# Mutating a nanobody against the HicA toxin

The target is HicA, the toxin of a toxin-antitoxin system from Bradyrhizobium, possibly just one domain of it. The binder is a 122-residue nanobody. Every structure and binding outcome here is a computer prediction, with no experimental measurement behind it.

Target sequence: MHKQKKPAAELEEIVKQRIGAGDFKVTVHRNPETGWHATIYGRQPAEVHRCQIMAETVVAELCQHYDLAD

Starting nanobody: QVQLQESGGGLVQAGGSLRLSCAVSGSISGLLFLDWYRQAPGKQRELVASLDSDGSAEYADSVKGRFTITRDNAKNTVYLQMNSLKPEDTAVYYCHAVLPSIPRPGFFLHYWGQGTQVTVSS

Computed backbone of the complex, before any changes:
Amino acid sequence: MHKQKKPAAELEEIVKQRIGAGDFKVTVHRNPETGWHATIYGRQPAEVHRCQIMAETVVAELCQHYDLAD
Amino acid sequence: QVQLQESGGGLVQAGGSLRLSCAVSGSISGLLFLDWYRQAPGKQRELVASLDSDGSAEYADSVKGRFTITRDNAKNTVYLQMNSLKPEDTAVYYCHAVLPSIPRPGFFLHYWGQGTQVTVSS
């Protein structure tokens, strides 16, 4: 099984669109365990918290199909 | 497939209290979050309170200590108890629900109510 490689900016946009509502930004980082990880940043901590929980679900699914490009 | 109906808004004097209700109908298995948002005229819609599936609540800094989000599972209803109200709390308050999309893993369904007006007079 071969995973398609995507640049960080593309993965960030996919994660943000999947989460939907909120005032936040997504940053993708390399992660040795899964290949890559998403972190949520925003002004309101309560919104960041709920968006981070949603991001975990999104990333778990996306990692089955996509790797972070170099 | 999920419908949200807010009620309990109205006119109240500063320092007063209101309790908003959101009746949830439809299938809510797998519900991730039930939220209250608000939008004042000329402002962006903002998160007020969020309740996750484990019953953990989060609040905007501007309402902490004054507002409480709770859920009655038997009535399929979420509440926002608003105490020590200020004129700055004047807004339309919206109920919002997030569920996972079962056929599309990694996707979410977002449902919004029509909103209920809260007006706090000085």
């Amino acid at each position: 099984m071969h995973k398609q490689k995507k640049p960080a900016a593309e993965l960030e946009e996919i994660v943000k669109q999947r989460i939907g509502a909120g005032d936040f930004k997504v940053t993708v980082h390399r992660n040795p365990e899964t290949g890559w990880h998403a972190t949520i940043y925003g002004r309101q901590p309560a919104e960041v918290h709920r968006c981070q929980i949603m991001a975990e679900t999104v990333v778990a699914e996306l990692c089955q199909h996509y790797d972070l490009a170099d | 497939q999920v419908q949200l109906q807010e009620s309990g808004g109205g006119l109240v004097q500063a320092g007063g209290s209101l309790r908003l209700s959101c009746a949830v109908s439809g299938s809510i298995s797998g519900l991730l979050f039930l939220d209250w948002y608000r939008q004042a005229p000329g402002k962006q819609r903002e998160l007020v309170a969020s309740l996750d599936s484990d019953g953990s609540a989060e609040y905007a800094d501007s309402v902490k200590g004054r507002f409480t989000i709770t859920r009655d599972n038997a009535k399929n209803t979420v509440y926002l108890q608003m105490n020590s109200l200020k004129p700055e709390d004047t807004a339309v308050y919206y109920c919002h629900a997030v569920l996972p999309s079962i056929p599309r893993p990694g996707f979410f369904l977002h449902y919004w109510g029509q909103g209920t007006q809260v007006t706090v007079s000085s």

Numbering runs sequentially along each chain, without an antibody scheme.

The starting design sits mainly against helices of the target. The binder's Asp35 forms a salt bridge with target Arg50, and its Tyr37 hydrogen-bonds to the same arginine. Binder Phe33 lies against target Arg50, Ile53 and Met54, while binder Leu47 and Glu58 flank target Ala46. The binder's CDR3 loop, including Val98 and residues 106 to 110, reaches target Arg18, Ile19, Met54, Thr57 and Val58.

Each mutant is made from and compared with the reference, the best design so far, which is initially the starting design.

## 1. Y59H

The binder's Tyr59, in CDR2, only grazes target Ala46. What does a smaller, more polar ring do here?

Prediction: Computed binding is essentially unchanged, so the reference stays. His59 grazes the same alanine, and elsewhere binder Trp112 settles against target Ala21. Position 59 probably contributes too little for the swap to matter.

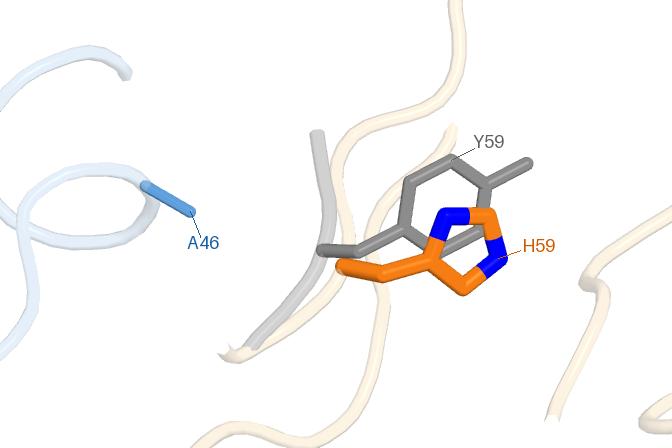
Y59H beside target Ala46, with the old side chain in gray, the new one in orange and target residues in blue. Dashes in these pictures mark polar contacts in a single prediction; the text counts only contacts that most of the models share.

## 2. Y59L

How does the design respond when leucine replaces binder Tyr59 at its faint contact with target Ala46?

Prediction: The predicted effect is neutral, and the mutation is dropped. Leu59 makes the same marginal contact, suggesting that no aromatic ring is needed here.

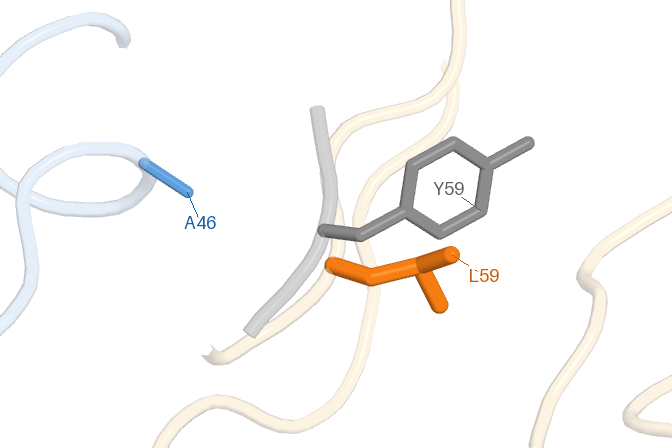
Y59L beside target Ala46.

## 3. P105L

The binder's Pro105, in CDR3, brushes target Arg18 and Glu61. What follows from exchanging its rigid ring for leucine?

Prediction: The modelled interface holds about level, and the reference is retained. Leu105 rests against target Thr57 and Glu61. The extra packing may be offset by losing proline's restraint on the loop.

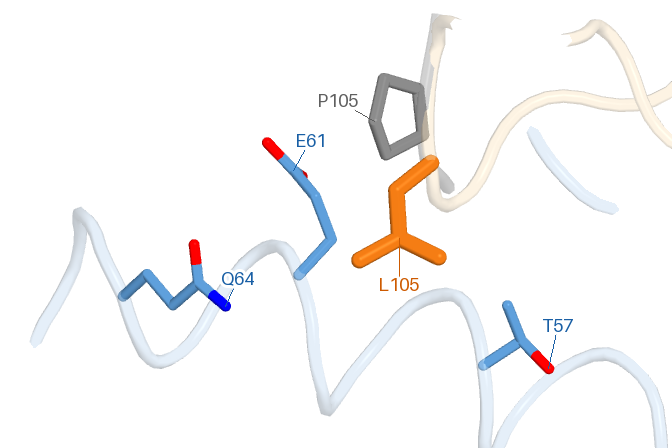
P105L with target Thr57, Glu61 and Gln64.

## 4. F108V

The binder's Phe108, in CDR3, lies across target Met54, Thr57 and Val58. What happens with valine, also hydrophobic but smaller?

Prediction: Computed binding goes down sharply, and the mutant is discarded. It has no reliable placement on the target. Valine probably cannot cover the helical patch that the broad ring spans.

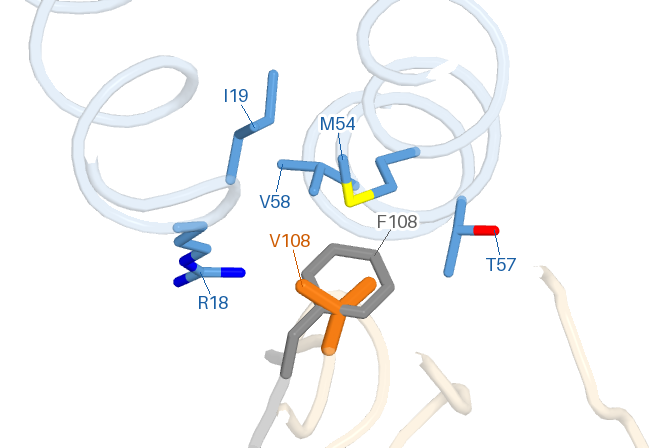
F108V with target Arg18, Ile19, Met54, Thr57 and Val58.

## 5. D35E+V98A

In the binder, CDR1's Asp35 pairs with target Arg50, and CDR3's Val98 touches target Met54. What comes of lengthening the acid while shortening the hydrophobic side chain?

Prediction: The effect is strongly negative, with no convincing complex predicted, and neither mutation is kept. Glutamate may misalign the salt bridge, or alanine may leave a gap beside the methionine. The pair does not reveal which matters.

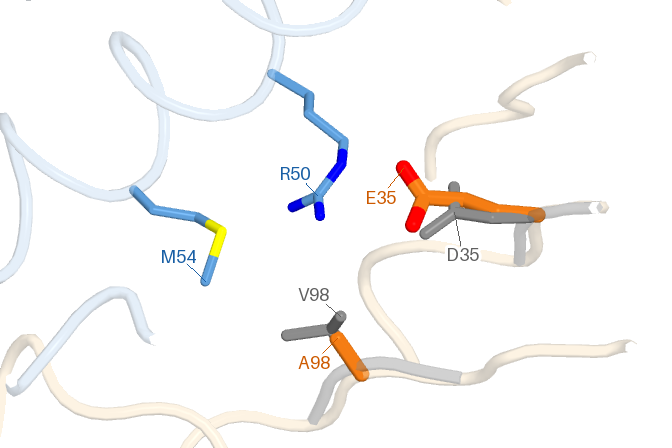
D35E+V98A laid onto the reference's pose, with target Arg50 and Met54.

## 6. Y59W

Binder Tyr59, in light contact with target Ala46, now becomes tryptophan. How does the largest ring fare?

Prediction: Computed binding hardly moves, leaving the reference in place. Trp59 still only skims the alanine. With histidine, leucine and tryptophan all behaving like tyrosine, this position appears peripheral.

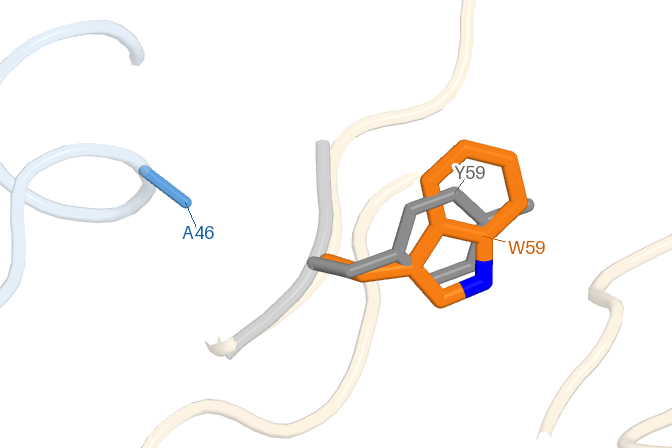
Y59W beside target Ala46.

## 7. S50I+F107H

The binder's Ser50, in CDR2, scarcely reaches target Arg50, while Phe107 in CDR3 leans on target Arg18. What is the result of making the first hydrophobic and the second more polar?

Prediction: The modelled interface improves, and this mutant becomes the reference. Ile50 fits against target Ala46 and Arg50. His107 keeps the contact with target Arg18 and adds a hydrogen bond to it. Arginine offers both a hydrocarbon stem and a polar tip, so either mutation could help, and their contributions cannot be separated.

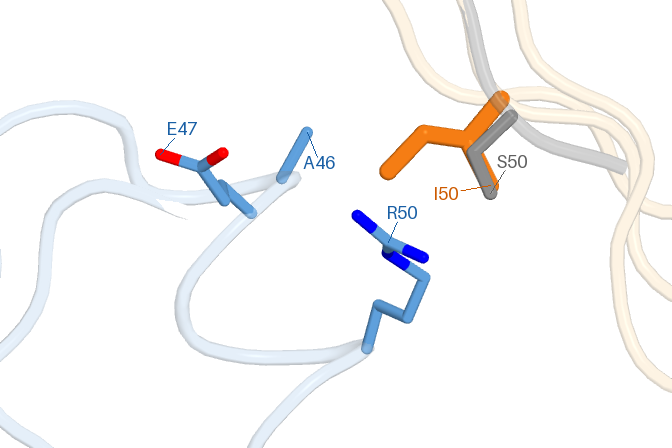
S50I with target Ala46, Glu47 and Arg50.

## 8. G106K

The backbone of binder Gly106, in CDR3, hydrogen-bonds to target Arg18. What does a long, positively charged side chain do here?

Prediction: The predicted effect is heavily negative, so glycine stays. Lys106 lies against target Glu61 and binder His96 gains a hydrogen bond to target Arg50, but the backbone bond to Arg18 disappears. The loop may need glycine's conformational freedom to form that bond, and lysine's charge may also sit poorly near the arginine.

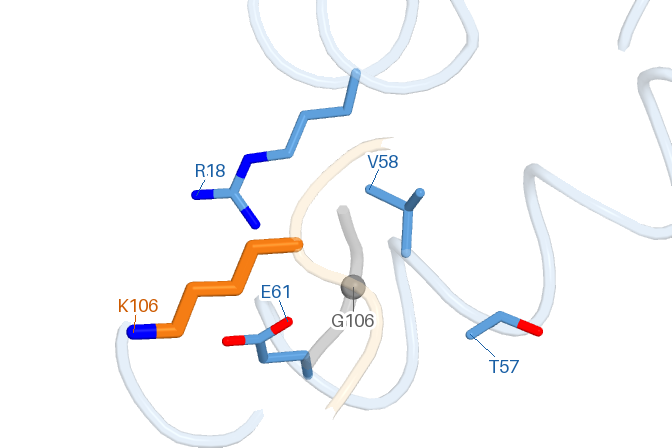
G106K with target Arg18, Thr57, Val58 and Glu61.

## 9. H96L+P105Y

Both binder residues are in CDR3: His96 lightly touches target Ala21 and Arg50, and Pro105 brushes target Arg18 and Glu61. How do leucine and tyrosine fare in their places?

Prediction: The modelled interface deteriorates severely, and the pair is set aside. No dependable binding arrangement emerges. The light original contacts do not explain so large a loss, and either mutation could be responsible.

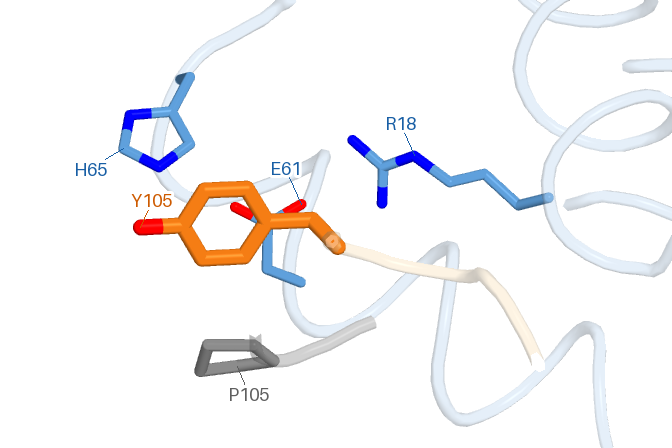
P105Y laid onto the reference's pose, with target Arg18, Glu61 and His65.

## 10. V98E+H110M

In the binder's CDR3, Val98 contacts target Met54, while His110 hydrogen-bonds to the backbone of target Ile19 and rests on Gly20 and Ala21. What happens when the first gains a charge and the second becomes methionine?

Prediction: Computed binding goes down steeply, the mutant's position on the target is uncertain, and the reference stands. Glutamate would put a charge against a hydrophobic side chain, and methionine cannot reproduce histidine's hydrogen bond. Either or both could account for the loss.

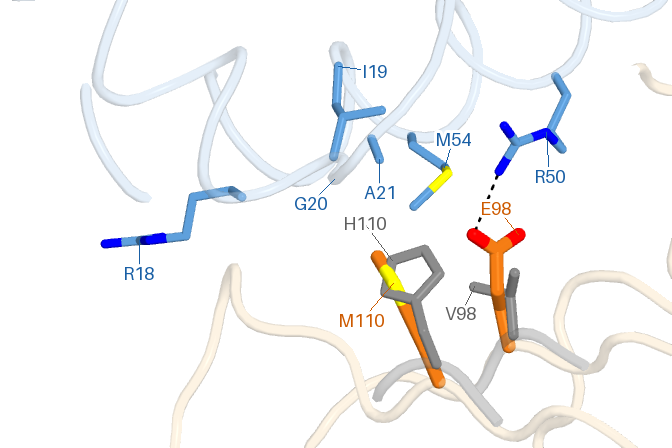
V98E+H110M with target Arg18, Ile19, Gly20, Ala21, Arg50 and Met54.

## 11. H96Y

Binder His96 makes only glancing contact with target Ala21 and Arg50. What does the longer ring system of tyrosine change?

Prediction: The predicted effect is positive, and H96Y joins S50I+F107H in the reference. Tyr96 packs against target Ala21, while binder His110 shifts its hydrogen bond from the backbone of target Ile19 to that of Arg18. Tyrosine probably fills the space beside the small alanine more fully.

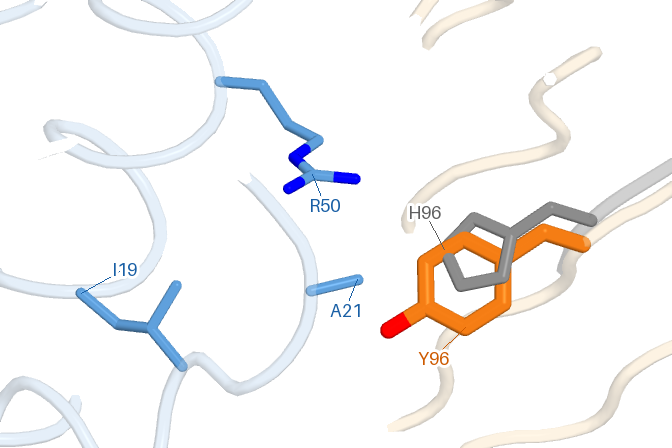
H96Y with target Ile19, Ala21 and Arg50.

## 12. F108M

Binder Phe108 covers target Met54, Thr57 and Val58. How does methionine, long, flexible and hydrophobic, compare?

Prediction: The modelled interface deteriorates greatly, with no trustworthy pose, so phenylalanine remains. Together with the valine result, this suggests that hydrophobicity alone is insufficient and that the flat, rigid ring matters.

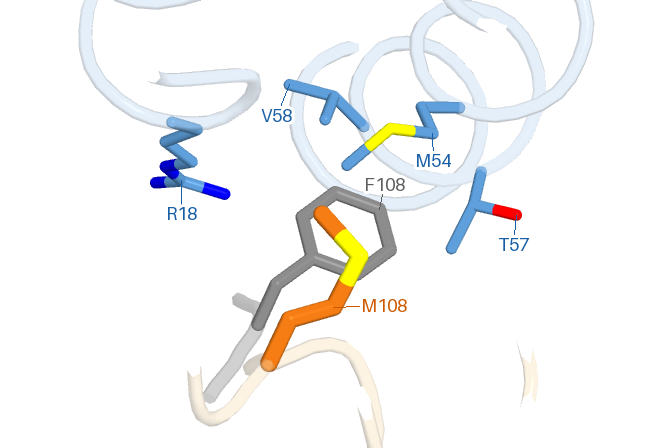
F108M laid onto the reference's pose, with target Arg18, Met54, Thr57 and Val58.

## 13. F108E

Binder Phe108, on the same Met54, Thr57 and Val58 patch, lies in a stretch of loop near target Arg18. What is the effect of an acid here?

Prediction: Computed binding goes down a long way, and the mutation is rejected. The mutant finds no well-defined fit. Glutamate loses the ring and would bring a charge onto a largely nonpolar surface, a cost the nearby arginine apparently cannot repay.

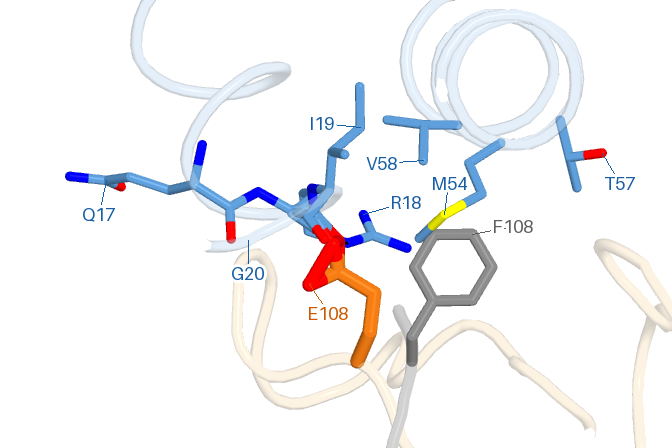
F108E with target Gln17, Arg18, Ile19, Gly20, Met54, Thr57 and Val58.

## 14. P100L

The binder's Pro100, in CDR3, has no consistent contact with the target. What does leucine do in its place?

Prediction: Computed binding goes up, and P100L is carried into the reference. Leu100 just reaches target Thr57, a contact too faint to explain the gain well. Removing proline may let the loop settle more comfortably.

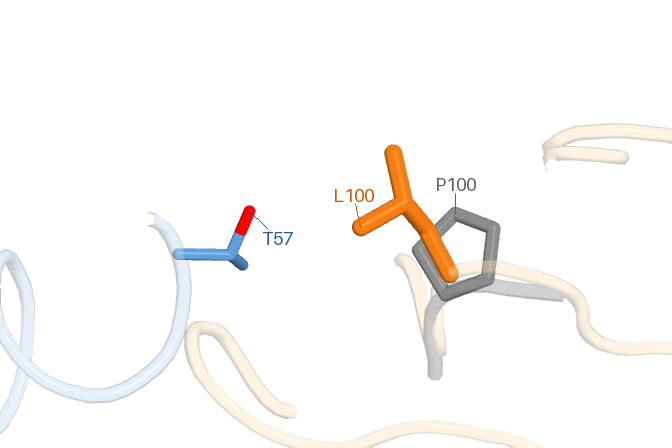
P100L beside target Thr57.

## 15. P105L

Binder Pro105 still brushes target Arg18 and Glu61. How does leucine fare now that the reference carries S50I+F107H+H96Y+P100L?

Prediction: This time the predicted effect is strongly negative, and proline is kept. Leu105 only grazes those two residues. Binder Phe108 loses a contact the reference makes with target Arg18, and binder Asp61 loses a backbone hydrogen bond to target Gln44. The same mutation was neutral in the starting design, so context matters. Perhaps the loop relies more on Pro105 once Pro100 is gone.

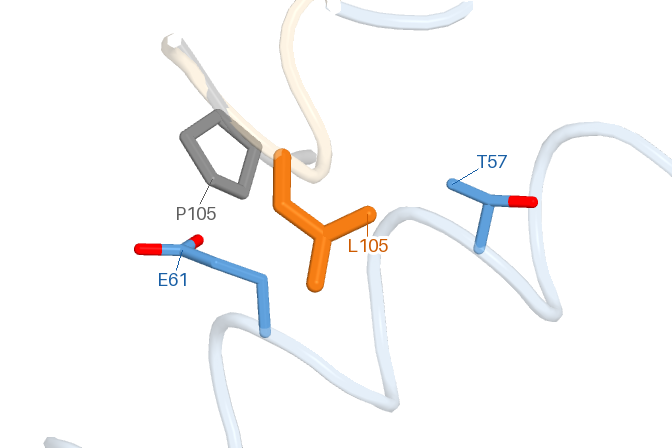
P105L with target Thr57 and Glu61.

## 16. F108P

In the current reference, binder Phe108 contacts target Arg18 as well as Met54, Thr57 and Val58. What follows from placing proline here?

Prediction: The modelled interface deteriorates drastically, and the reference is unchanged. The complex cannot be placed with confidence. Like the other replacements, proline lacks the broad aromatic face, and it may also distort the backbone.

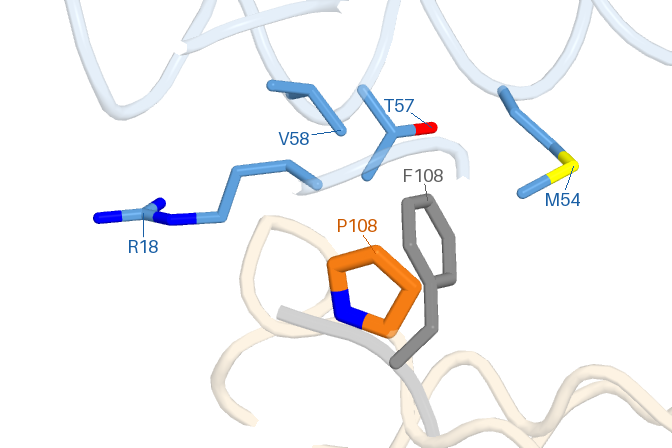
F108P with target Arg18, Met54, Thr57 and Val58.

## 17. H107L

Binder His107 rests against target Arg18. What does the nonpolar, branched leucine do at this contact?

Prediction: Computed binding goes down markedly, so histidine stays. Leu107 still packs against the arginine, but binder Arg104 now sits close to it, bringing two positive charges together. That repulsion may contribute. A flat ring, whether phenylalanine or histidine, may also suit the arginine's planar tip better.

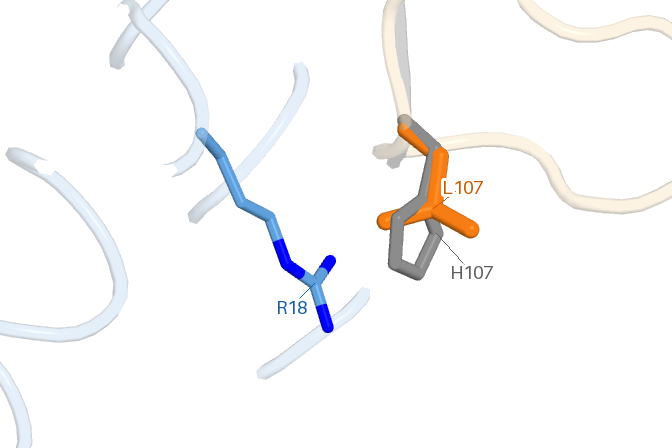
H107L beside target Arg18.

## What this target wants from a binder

The best design is mutant 14, carrying S50I+H96Y+P100L+F107H. Its predicted binding is far better than that of the starting design, and its interface is modelled with confidence.

Final nanobody: QVQLQESGGGLVQAGGSLRLSCAVSGSISGLLFLDWYRQAPGKQRELVAILDSDGSAEYADSVKGRFTITRDNAKNTVYLQMNSLKPEDTAVYYCYAVLLSIPRPGHFLHYWGQGTQVTVSS

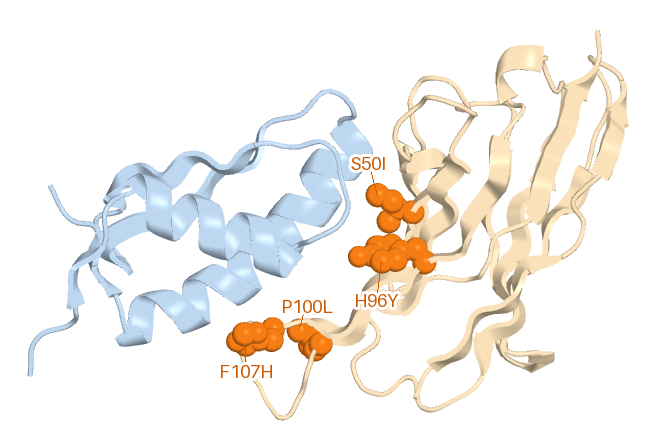
The final complex, with the target in pale blue, the binder in pale orange and side chains that differ from the start as orange spheres.

The predictions favor phenylalanine at binder position 108, spanning target Arg18, Met54, Thr57 and Val58. Valine, methionine, glutamate and proline all lose heavily there. Around target Arg18, they favor binder Gly106 for its backbone hydrogen bond and a ring at position 107. Binder His110 also bonds to that arginine's backbone, and tyrosine at binder position 96 suits the neighboring target Ala21.

Target Arg50 is the other center of the modelled interface, held by the binder's acidic Asp35, hydrogen-bonding Tyr37 and hydrophobic Phe33 and Ile50. Beside it, binder Val98 provides nonpolar contact with target Met54. Binder positions 35, 50, 98 and 110 were changed only in pairs, so their individual importance is less certain, and positions 33 and 37 were never varied.

Within the binder's CDR3, the predictions favor leucine at 100 with proline retained at 105. They argue against lysine at 106, leucine at 107 and, more tentatively, any positive charge brought near target Arg18. Binder position 59 tolerates varied side chains, with no predicted gain from any of those tried.